# Tuning a minibinder against a Myxococcota thioesterase

The surface covered by this 77-residue minibinder consisted of an exposed β-strand edge on a thioesterase from Myxococcota, together with the helix and loops beside it. In the starting design, the binder's first strand paired with that edge through backbone hydrogen bonds, while its first helix lay against the target's helix. All structures and binding outcomes here were computed, and none came from an assay.

Target sequence: MNPPVLHVHPVTIVESHLDTFGHVNNATYLRLFEEARWELLTAGGFGLREIQASGTGPVILEAHVRYRRELKNREQATIETSLIEYRGKIGRLRQVMKNAEGLVACDAEFVLALWDLKQRKLLAPTPAWLSLFEPRSP

Starting binder sequence: MRLLDMDEFAERADEILRELRREFGLENFVYELHIYYDPDNPEAAVADIYVSRLGKPPILYIRIRADGEISEKRNLR

Folding the sequences together gives this model.
């Protein structure tokens, strides 16, 4: 059973996403996934200002990315974000980028944690942090 | 001398992935990128690239270190 989708982020593929051969660069996929995560975090009260004030915020420890299909210039894609699990200090997110036909172009898993910027250590998740990963009512 | 940040690391991996896509194509191959990053020890960061046929074990493995250098390249069977 797939975990519930927490957030759907629309993406329009544009010329700045493409290399000179008309392909989306692999680094661009990671940046788009990151943008989708920032939307989720910001909506849940963990935007940049809150992170700076608290001195704690997300850190990505691992990225596991599979490239399946190319995206076309001006294609309307989506990024779906879901929580695979949160065990101890370590969370695992799944992000799926679908093309205009609803087919998976790129999927990824990100291992993340709450990080103390000053003490440089992983933190146990707070209830507020965990609430980011609760499904929202339709 | 200069260590790559996460975005630069991904861009370095992209150069290699682009070459692999030219060699193997997209039709019957899956490309995977696995980045392992420790913010407290960025010099230990690595990125692993795998090429596999759909539904099969990888046929090629490449490891990139935090300075952008390829430290391992192996054909797998």
């Amino acid at each position: 059973m797939n975990p519930p989708v927490l957030h759907v982020h629309p993406v329009t593929i544009v010329e700045s996403h493409l290399d000179t051969f008309g392909h989306v660069n692999n680094a661009t996929y990671l940046r788009l996934f990151e943008e989708a995560r920032w939307e989720l975090l910001t909506a849940g009260g963990f935007g940049l200002r809150e992170i700076q004030a608290s001195g704690t915020g997300p850190v990505i420890l691992e990225a596991h990315v599979r490239y399946r299909r190319e995206l076309k210039n001006r294609e309307q894609a989506t990024i779906e974000t879901s929580l695979i699990e949160y065990r101890g200090k370590i969370g695992r997110l799944r992000q799926v980028m679908k093309n205009a036909e609803g087919l998976v172009a790129c999927d990824a898993e990100f291992v993340l944690a709450l990080w103390d910027l000053k003490q440089r250590k992983l933190l146990a998740p707070t209830p507020a942090w965990l609430s980011l990963f609760e499904p929202r009512s339709p | 001398m200069r260590l790559l940040d996460m975005d630069e690391f991904a861009e370095r991996a992209d150069e290699i992935l682009r070459e692999l896509r030219r060699e193997f194509g997209l039709e019957n191959f899956v490309y995977e990128l696995h980045i392992y990053y420790d913010p407290d020890n960025p010099e230990a960061a690595v990125a692993d690239i795998y090429v596999s046929r759909l539904g099969k074990p990888p046929i090629l493995y490449i490891r990139i270190r935090a300075d952008g250098e390829i430290s391992e390249k192996r054909n797998l069977r």

Each mutant was made from the best design so far and compared with it. Substitutions always refer to the binder.

## The paired strand and the loop after it

With I35F, predicted affinity for the target stayed about where it was. The binder's I35 sat in the paired strand, hydrogen bonded backbone to backbone with target A63. Phenylalanine kept that pairing and added side-chain packing against target L30 and A63. The extra hydrophobic contact brought no clear benefit, so isoleucine stayed.

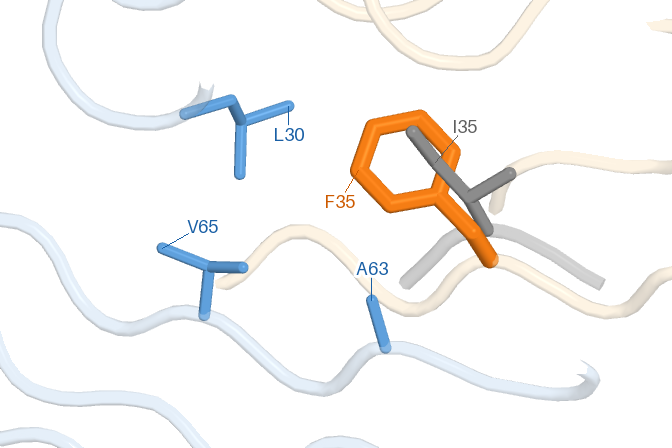
I35F is shown with the old side chain in gray, the new one in orange, and target L30, A63 and V65 in blue. These views use one predicted model apiece and draw its polar contacts as dashes; some don't hold up in repeat predictions, and the text doesn't count them.

L33I, in the same strand, was expected to weaken the complex. The backbone bond to target V65 survived, and isoleucine picked up contacts with target N26 and Y67, so the contacts alone did not explain the loss. Isoleucine branches closer to the backbone than leucine, and that shape may have fitted less comfortably here. Leucine was retained.

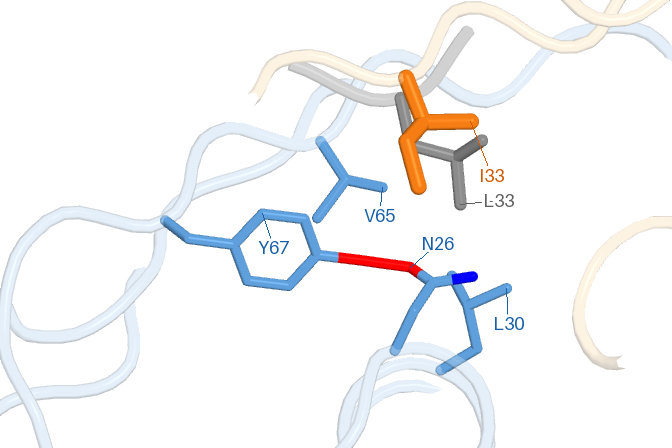
L33I is shown with target N26, L30, V65 and Y67.

Grafting P39V onto the starting design left its modelled grip essentially unchanged. In the loop after the strand, the binder's P39 had rested against target L61 and W115. Valine kept only the W115 contact, but binder Y37 now leaned on L61, which may have compensated. The substitution was not adopted.

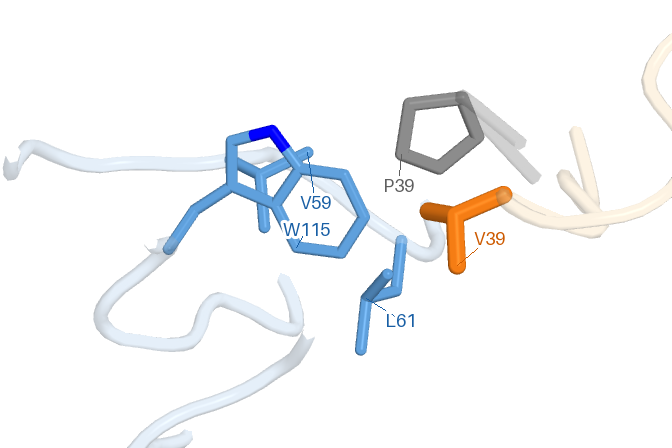
P39V appears beside target V59, L61 and W115.

As a result of D40E, predicted affinity increased. Aspartate at this loop position had only grazed target W115 and R120, whereas glutamate lay against W115 and hydrogen bonded to the backbone of target L122. Both side chains carry the same charge, so the reach of the extra methylene was the likely advantage. This mutant became the best design so far.

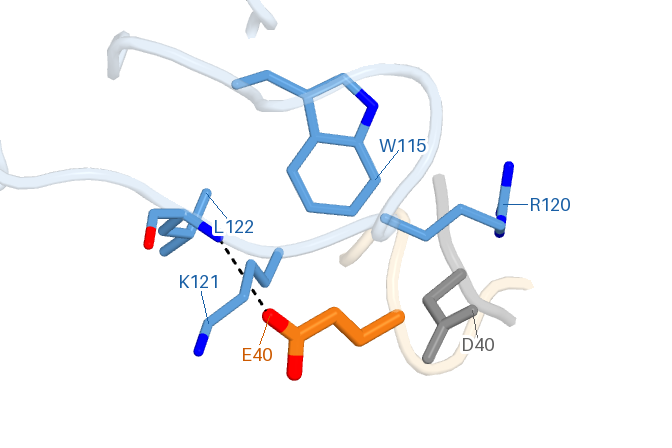
D40E is drawn with target W115, R120, K121 and L122.

Y31F and P39E together made what was predicted to be a far poorer binder. At strand position 31, phenylalanine preserved both the backbone bond and the packing with target Y67. The loop changed more. In the D40E design, binder P39 nestled against target V59, L61 and W115, with a backbone hydrogen bond to target R120, and glutamate traded all of this for a salt bridge to R120.

Elsewhere, binder M6 lost target I60, binder D7 moved away from target E34, and binder R22 met target F21. Placing a charge on a hydrophobic patch was a plausible cause of the drop, although neither substitution was tested alone. Both were discarded.

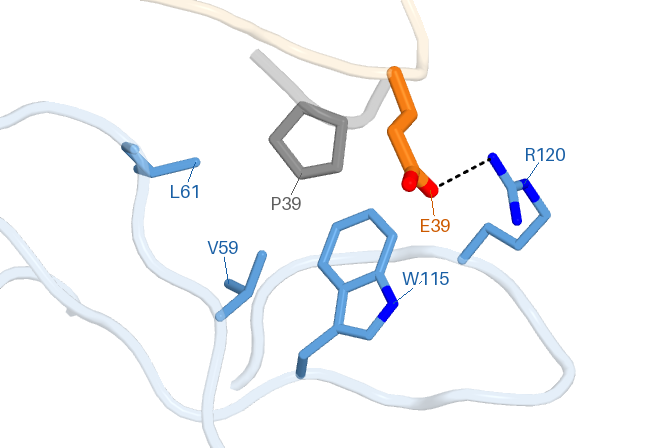
P39E is shown with target V59, L61, W115 and R120.

With E32Y, computed affinity fell sharply. The binder's E32 had lain along target R66 on the neighboring strand. Tyrosine kept that contact and hydrogen bonded to target H64. Around it, binder H34 gained a hydrogen bond to target E62 and binder R22 reached target F21, while packing was lost between binder D14 and target N25 and between binder Y36 and target H64. The new contacts apparently could not offset those losses or the removal of a negative charge beside arginine.

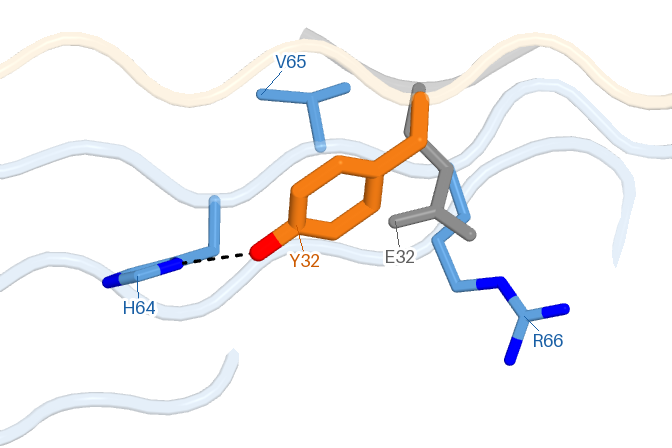
E32Y appears with target H64, V65 and R66.

E32F was expected to weaken the complex greatly as well. Phenylalanine still touched target R66, but binder H34 lost its hydrogen bond to target H64, and binder A10 came away from target A27. Both aromatic substitutions removed the acid and disturbed a neighbor's contact with H64, suggesting that charge, bulk or both mattered. Glutamate stayed.

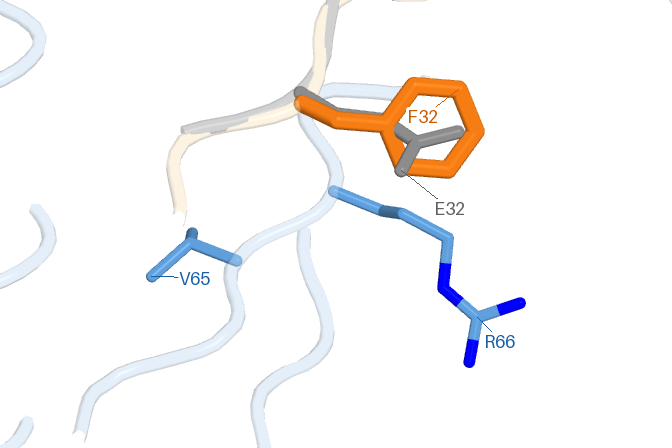
E32F is drawn beside target V65 and R66.

Adding I35F and P39I to the best design so far loosened its predicted grip severely. The mutant could not be placed reliably on the target, so the fate of the bond to target A63 and of the proline's hydrophobic contacts was unknown. I35F alone had been neutral, which cast some suspicion on P39I. However, the similar P39V had also been neutral, and both of those results predated D40E, so the blame could not be assigned. The pair was dropped.

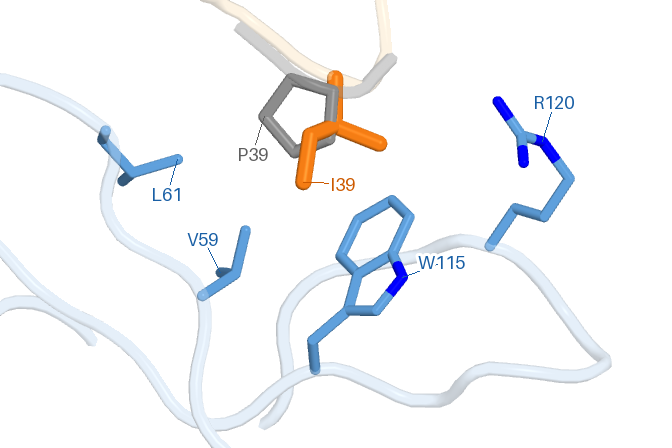
P39I is shown with target V59, L61, W115 and R120.

## The interface rim and the strand backbone

After L26I, predicted affinity held roughly steady. The binder's L26, in the loop between its first helix and strand, had rested on target E70, which isoleucine only brushed. A contact between an aliphatic side chain and an acidic one was probably worth little here, and the substitution was not kept.

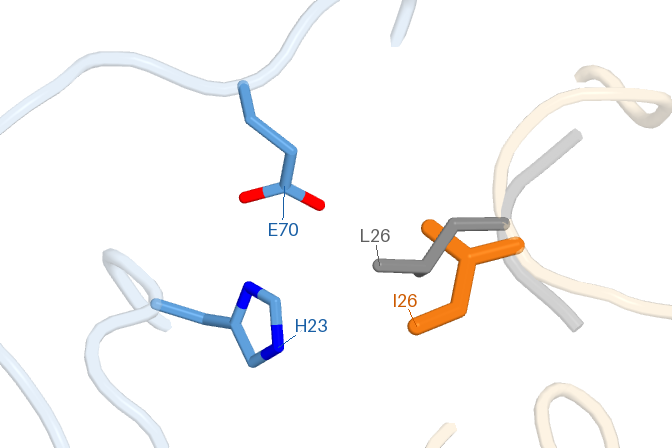
L26I appears near target H23 and E70.

I35P in the binder gave what was likely a far poorer design, with no dependable model of the complex. Isoleucine had paired with the backbone of target A63. Proline lacks an amide hydrogen and restricts backbone geometry, so it probably disrupted the strand pairing. I35 remained.

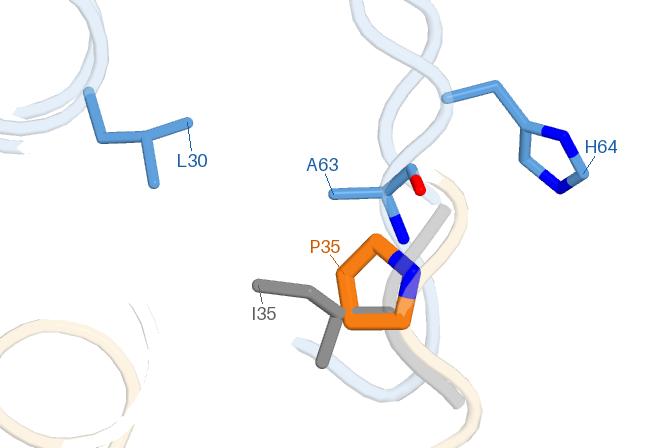
I35P is drawn with target L30, A63 and H64.

With R21S, affinity was predicted to stay put. This residue of the binder's helix had hydrogen bonded to target N26 in the starting design, but by now it only skimmed target D19, H23, V24, N26 and E70. Serine made no consistent contact at all. The arginine seemed to contribute little, though it stayed because nothing was gained by replacing it.

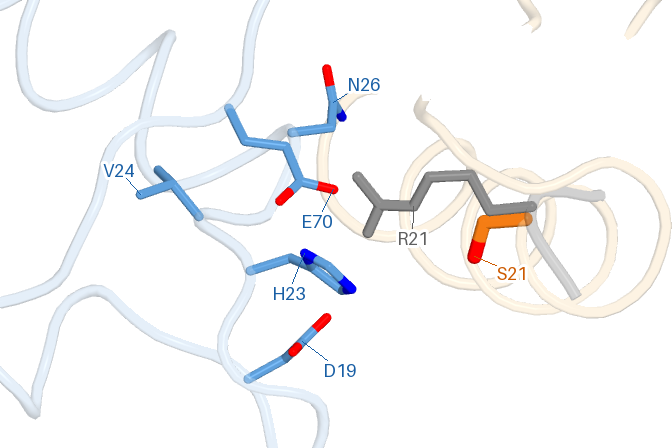
R21S is shown with target D19, H23, V24, N26 and E70.

## The helix face and the start of the strand

D7N and V30I together were expected to strengthen the complex. The binder's D7 had held a negative charge close to target E34, and the neutral asparagine made only glancing contact with target L30 and E34. In the strand, V30 had been marginally in touch with target Y67, and isoleucine was similarly light on Y67 and R68. Binder L17 and L26 lost their packing against target N26 and E70, respectively.

Relief of charge repulsion was a reasonable explanation, but no mutant separated it from the effect of the larger side chain at position 30. Both substitutions were carried forward.

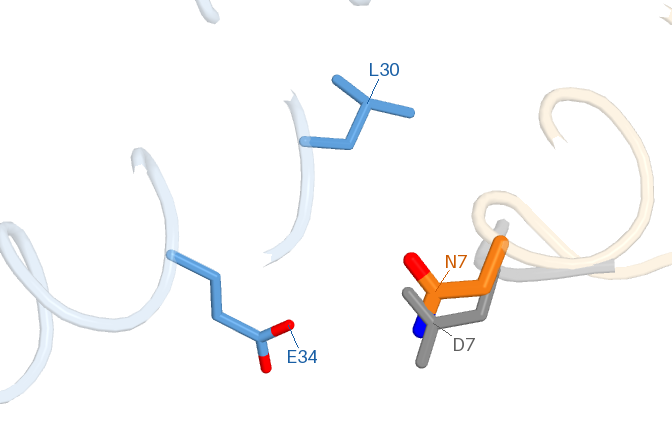
D7N appears with target L30 and E34.

Grafting D14L onto that design loosened its modelled grip. The binder's D14 had sat against target N25 and N26, hydrogen bonding to the N26 side chain and to the backbone of N26 and A27. A carboxylate suits the start of a helix, where backbone amides need partners. Leucine touched N26 and A27 but could not make those bonds, which probably explained the decline. Binder A10 also lost target A27 and L30. New contacts from binder N7 to target E34, and from binder E11 to target A27 and R31, did not make up the difference, so aspartate stayed.

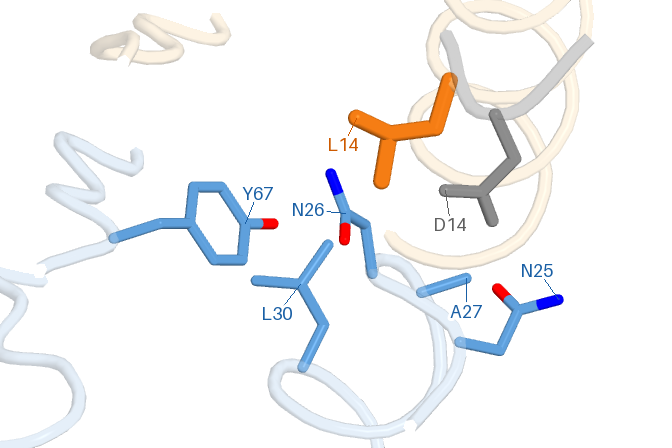
D14L is drawn with target N25, N26, A27, L30 and Y67.

As a result of Y31K, computed affinity rose, and lysine joined the best design so far. Both residues made the same backbone hydrogen bond to target Y67, so the contacts offered no explanation. The benefit may have come from the binder's own surface or overall charge.

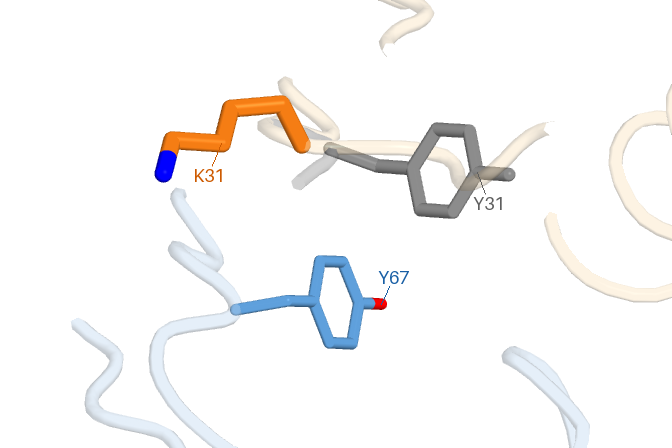
Y31K is shown beside target Y67.

## Side chains along the strand, helix and connecting loop

Y36G in the binder was predicted to make it far poorer than the best design so far. The tyrosine had lain across target E62 and H64, while glycine scarcely reached target L61 and E62. Binder A10 and I30 also lost their contacts with target N26 and Y67, respectively. Besides removing the ring, glycine probably made the paired strand more flexible. It was not kept.

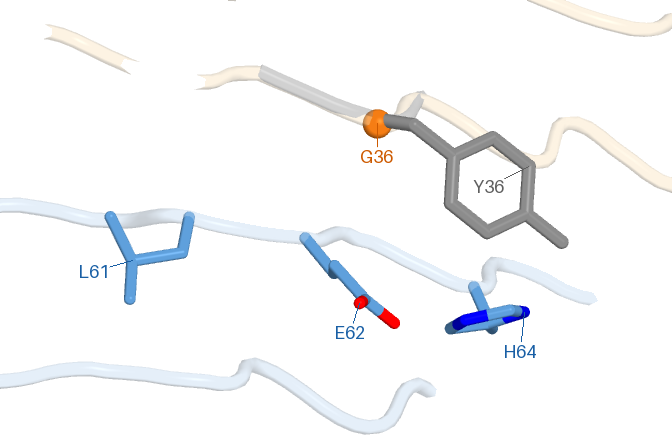
Y36G appears with target L61, E62 and H64.

With E11L and Y36F combined, expected affinity decreased. In the binder's helix, E11 had been only loosely near target A27 and R31, and leucine settled onto A27. In the strand, phenylalanine kept the tyrosine's contact with target E62 but lost H64. This mutant could not show which substitution was responsible, and neither was adopted.

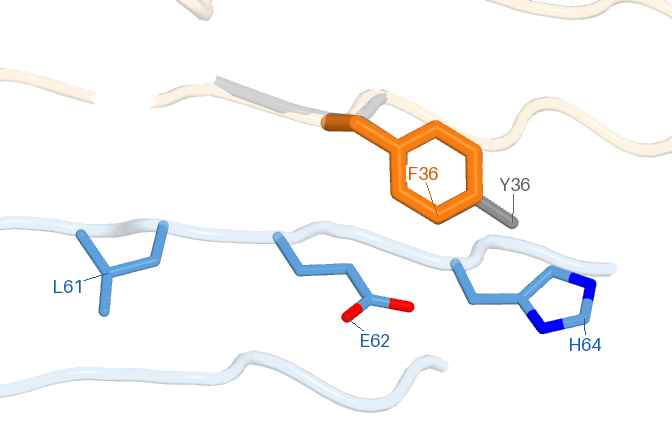
Y36F, made alongside E11L, is shown with target L61, E62 and H64.

L26Y was expected to strengthen the complex. By this stage the leucine in the binder's loop had no stable partner on the target, whereas tyrosine reached the ring of target F21. That aromatic contact plausibly supplied the gain, even though binder A10 came away from target N26. It would also fit the neutral result for the smaller isoleucine, which had not engaged F21. Tyrosine was carried forward.

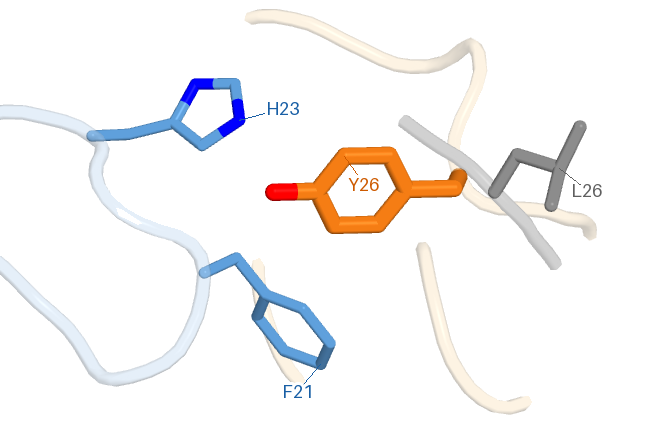
L26Y is drawn with target F21 and H23.

Grafting Y36F alone onto the best design so far loosened its predicted grip greatly. Once again the ring kept target E62 and lost target H64. Only a hydroxyl had been removed, so its reach or polarity seemed to matter beside these polar residues, although no hydrogen bond from it was seen. The drop was larger than in the mutant that included E11L, but the backgrounds differed at position 26, so this did not establish that E11L had helped. Y36 stayed.

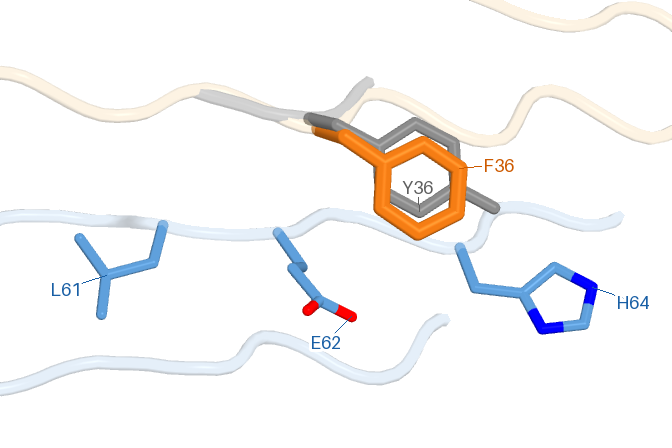
Y36F is shown with target L61, E62 and H64.

## The interface as a whole

The best design overall carried D7N, L26Y, V30I, Y31K and D40E. It was predicted to bind far better than the starting design, and its interface was modelled with confidence.

Final binder sequence: MRLLDMNEFAERADEILRELRREFGYENFIKELHIYYDPENPEAAVADIYVSRLGKPPILYIRIRADGEISEKRNLR

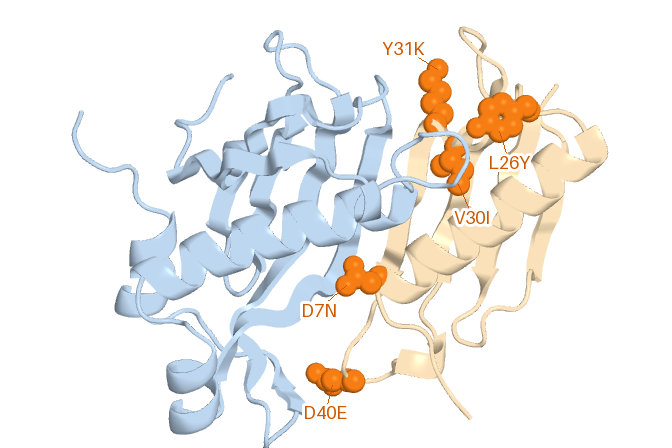
The final complex is shown with the target in pale blue, the binder in pale orange, and side chains that differ from the start as orange spheres.

The predictions favored an intact binder strand, with positions 31, 33, 35 and 37 paired to the backbone of target Y67, V65, A63 and L61. Along it, they preferred lysine at 31, leucine at 33, glutamate at 32 beside target R66, and tyrosine at 36 across target E62 and H64. In the following loop, proline at 39 covered the hydrophobic patch of target V59, L61 and W115, and glutamate at 40 was long enough to reach W115.

On the binder's helix, they favored aspartate at 14 to bond with target N26 and A27. Neutral asparagine at 7, introduced together with isoleucine at 30, ended up hydrogen bonded to target E34, while that isoleucine lay against target N26 and Y67. Binder E11 formed a salt bridge with target R31, and tyrosine at 26 extended the interface to target F21.

The substitutions to avoid, by these predictions, were proline at 35, aromatics at 32, isoleucine at 33, leucine at 14, and glycine or phenylalanine at 36. Glutamate and isoleucine at 39 also deserved caution, although each had been tested only alongside another substitution.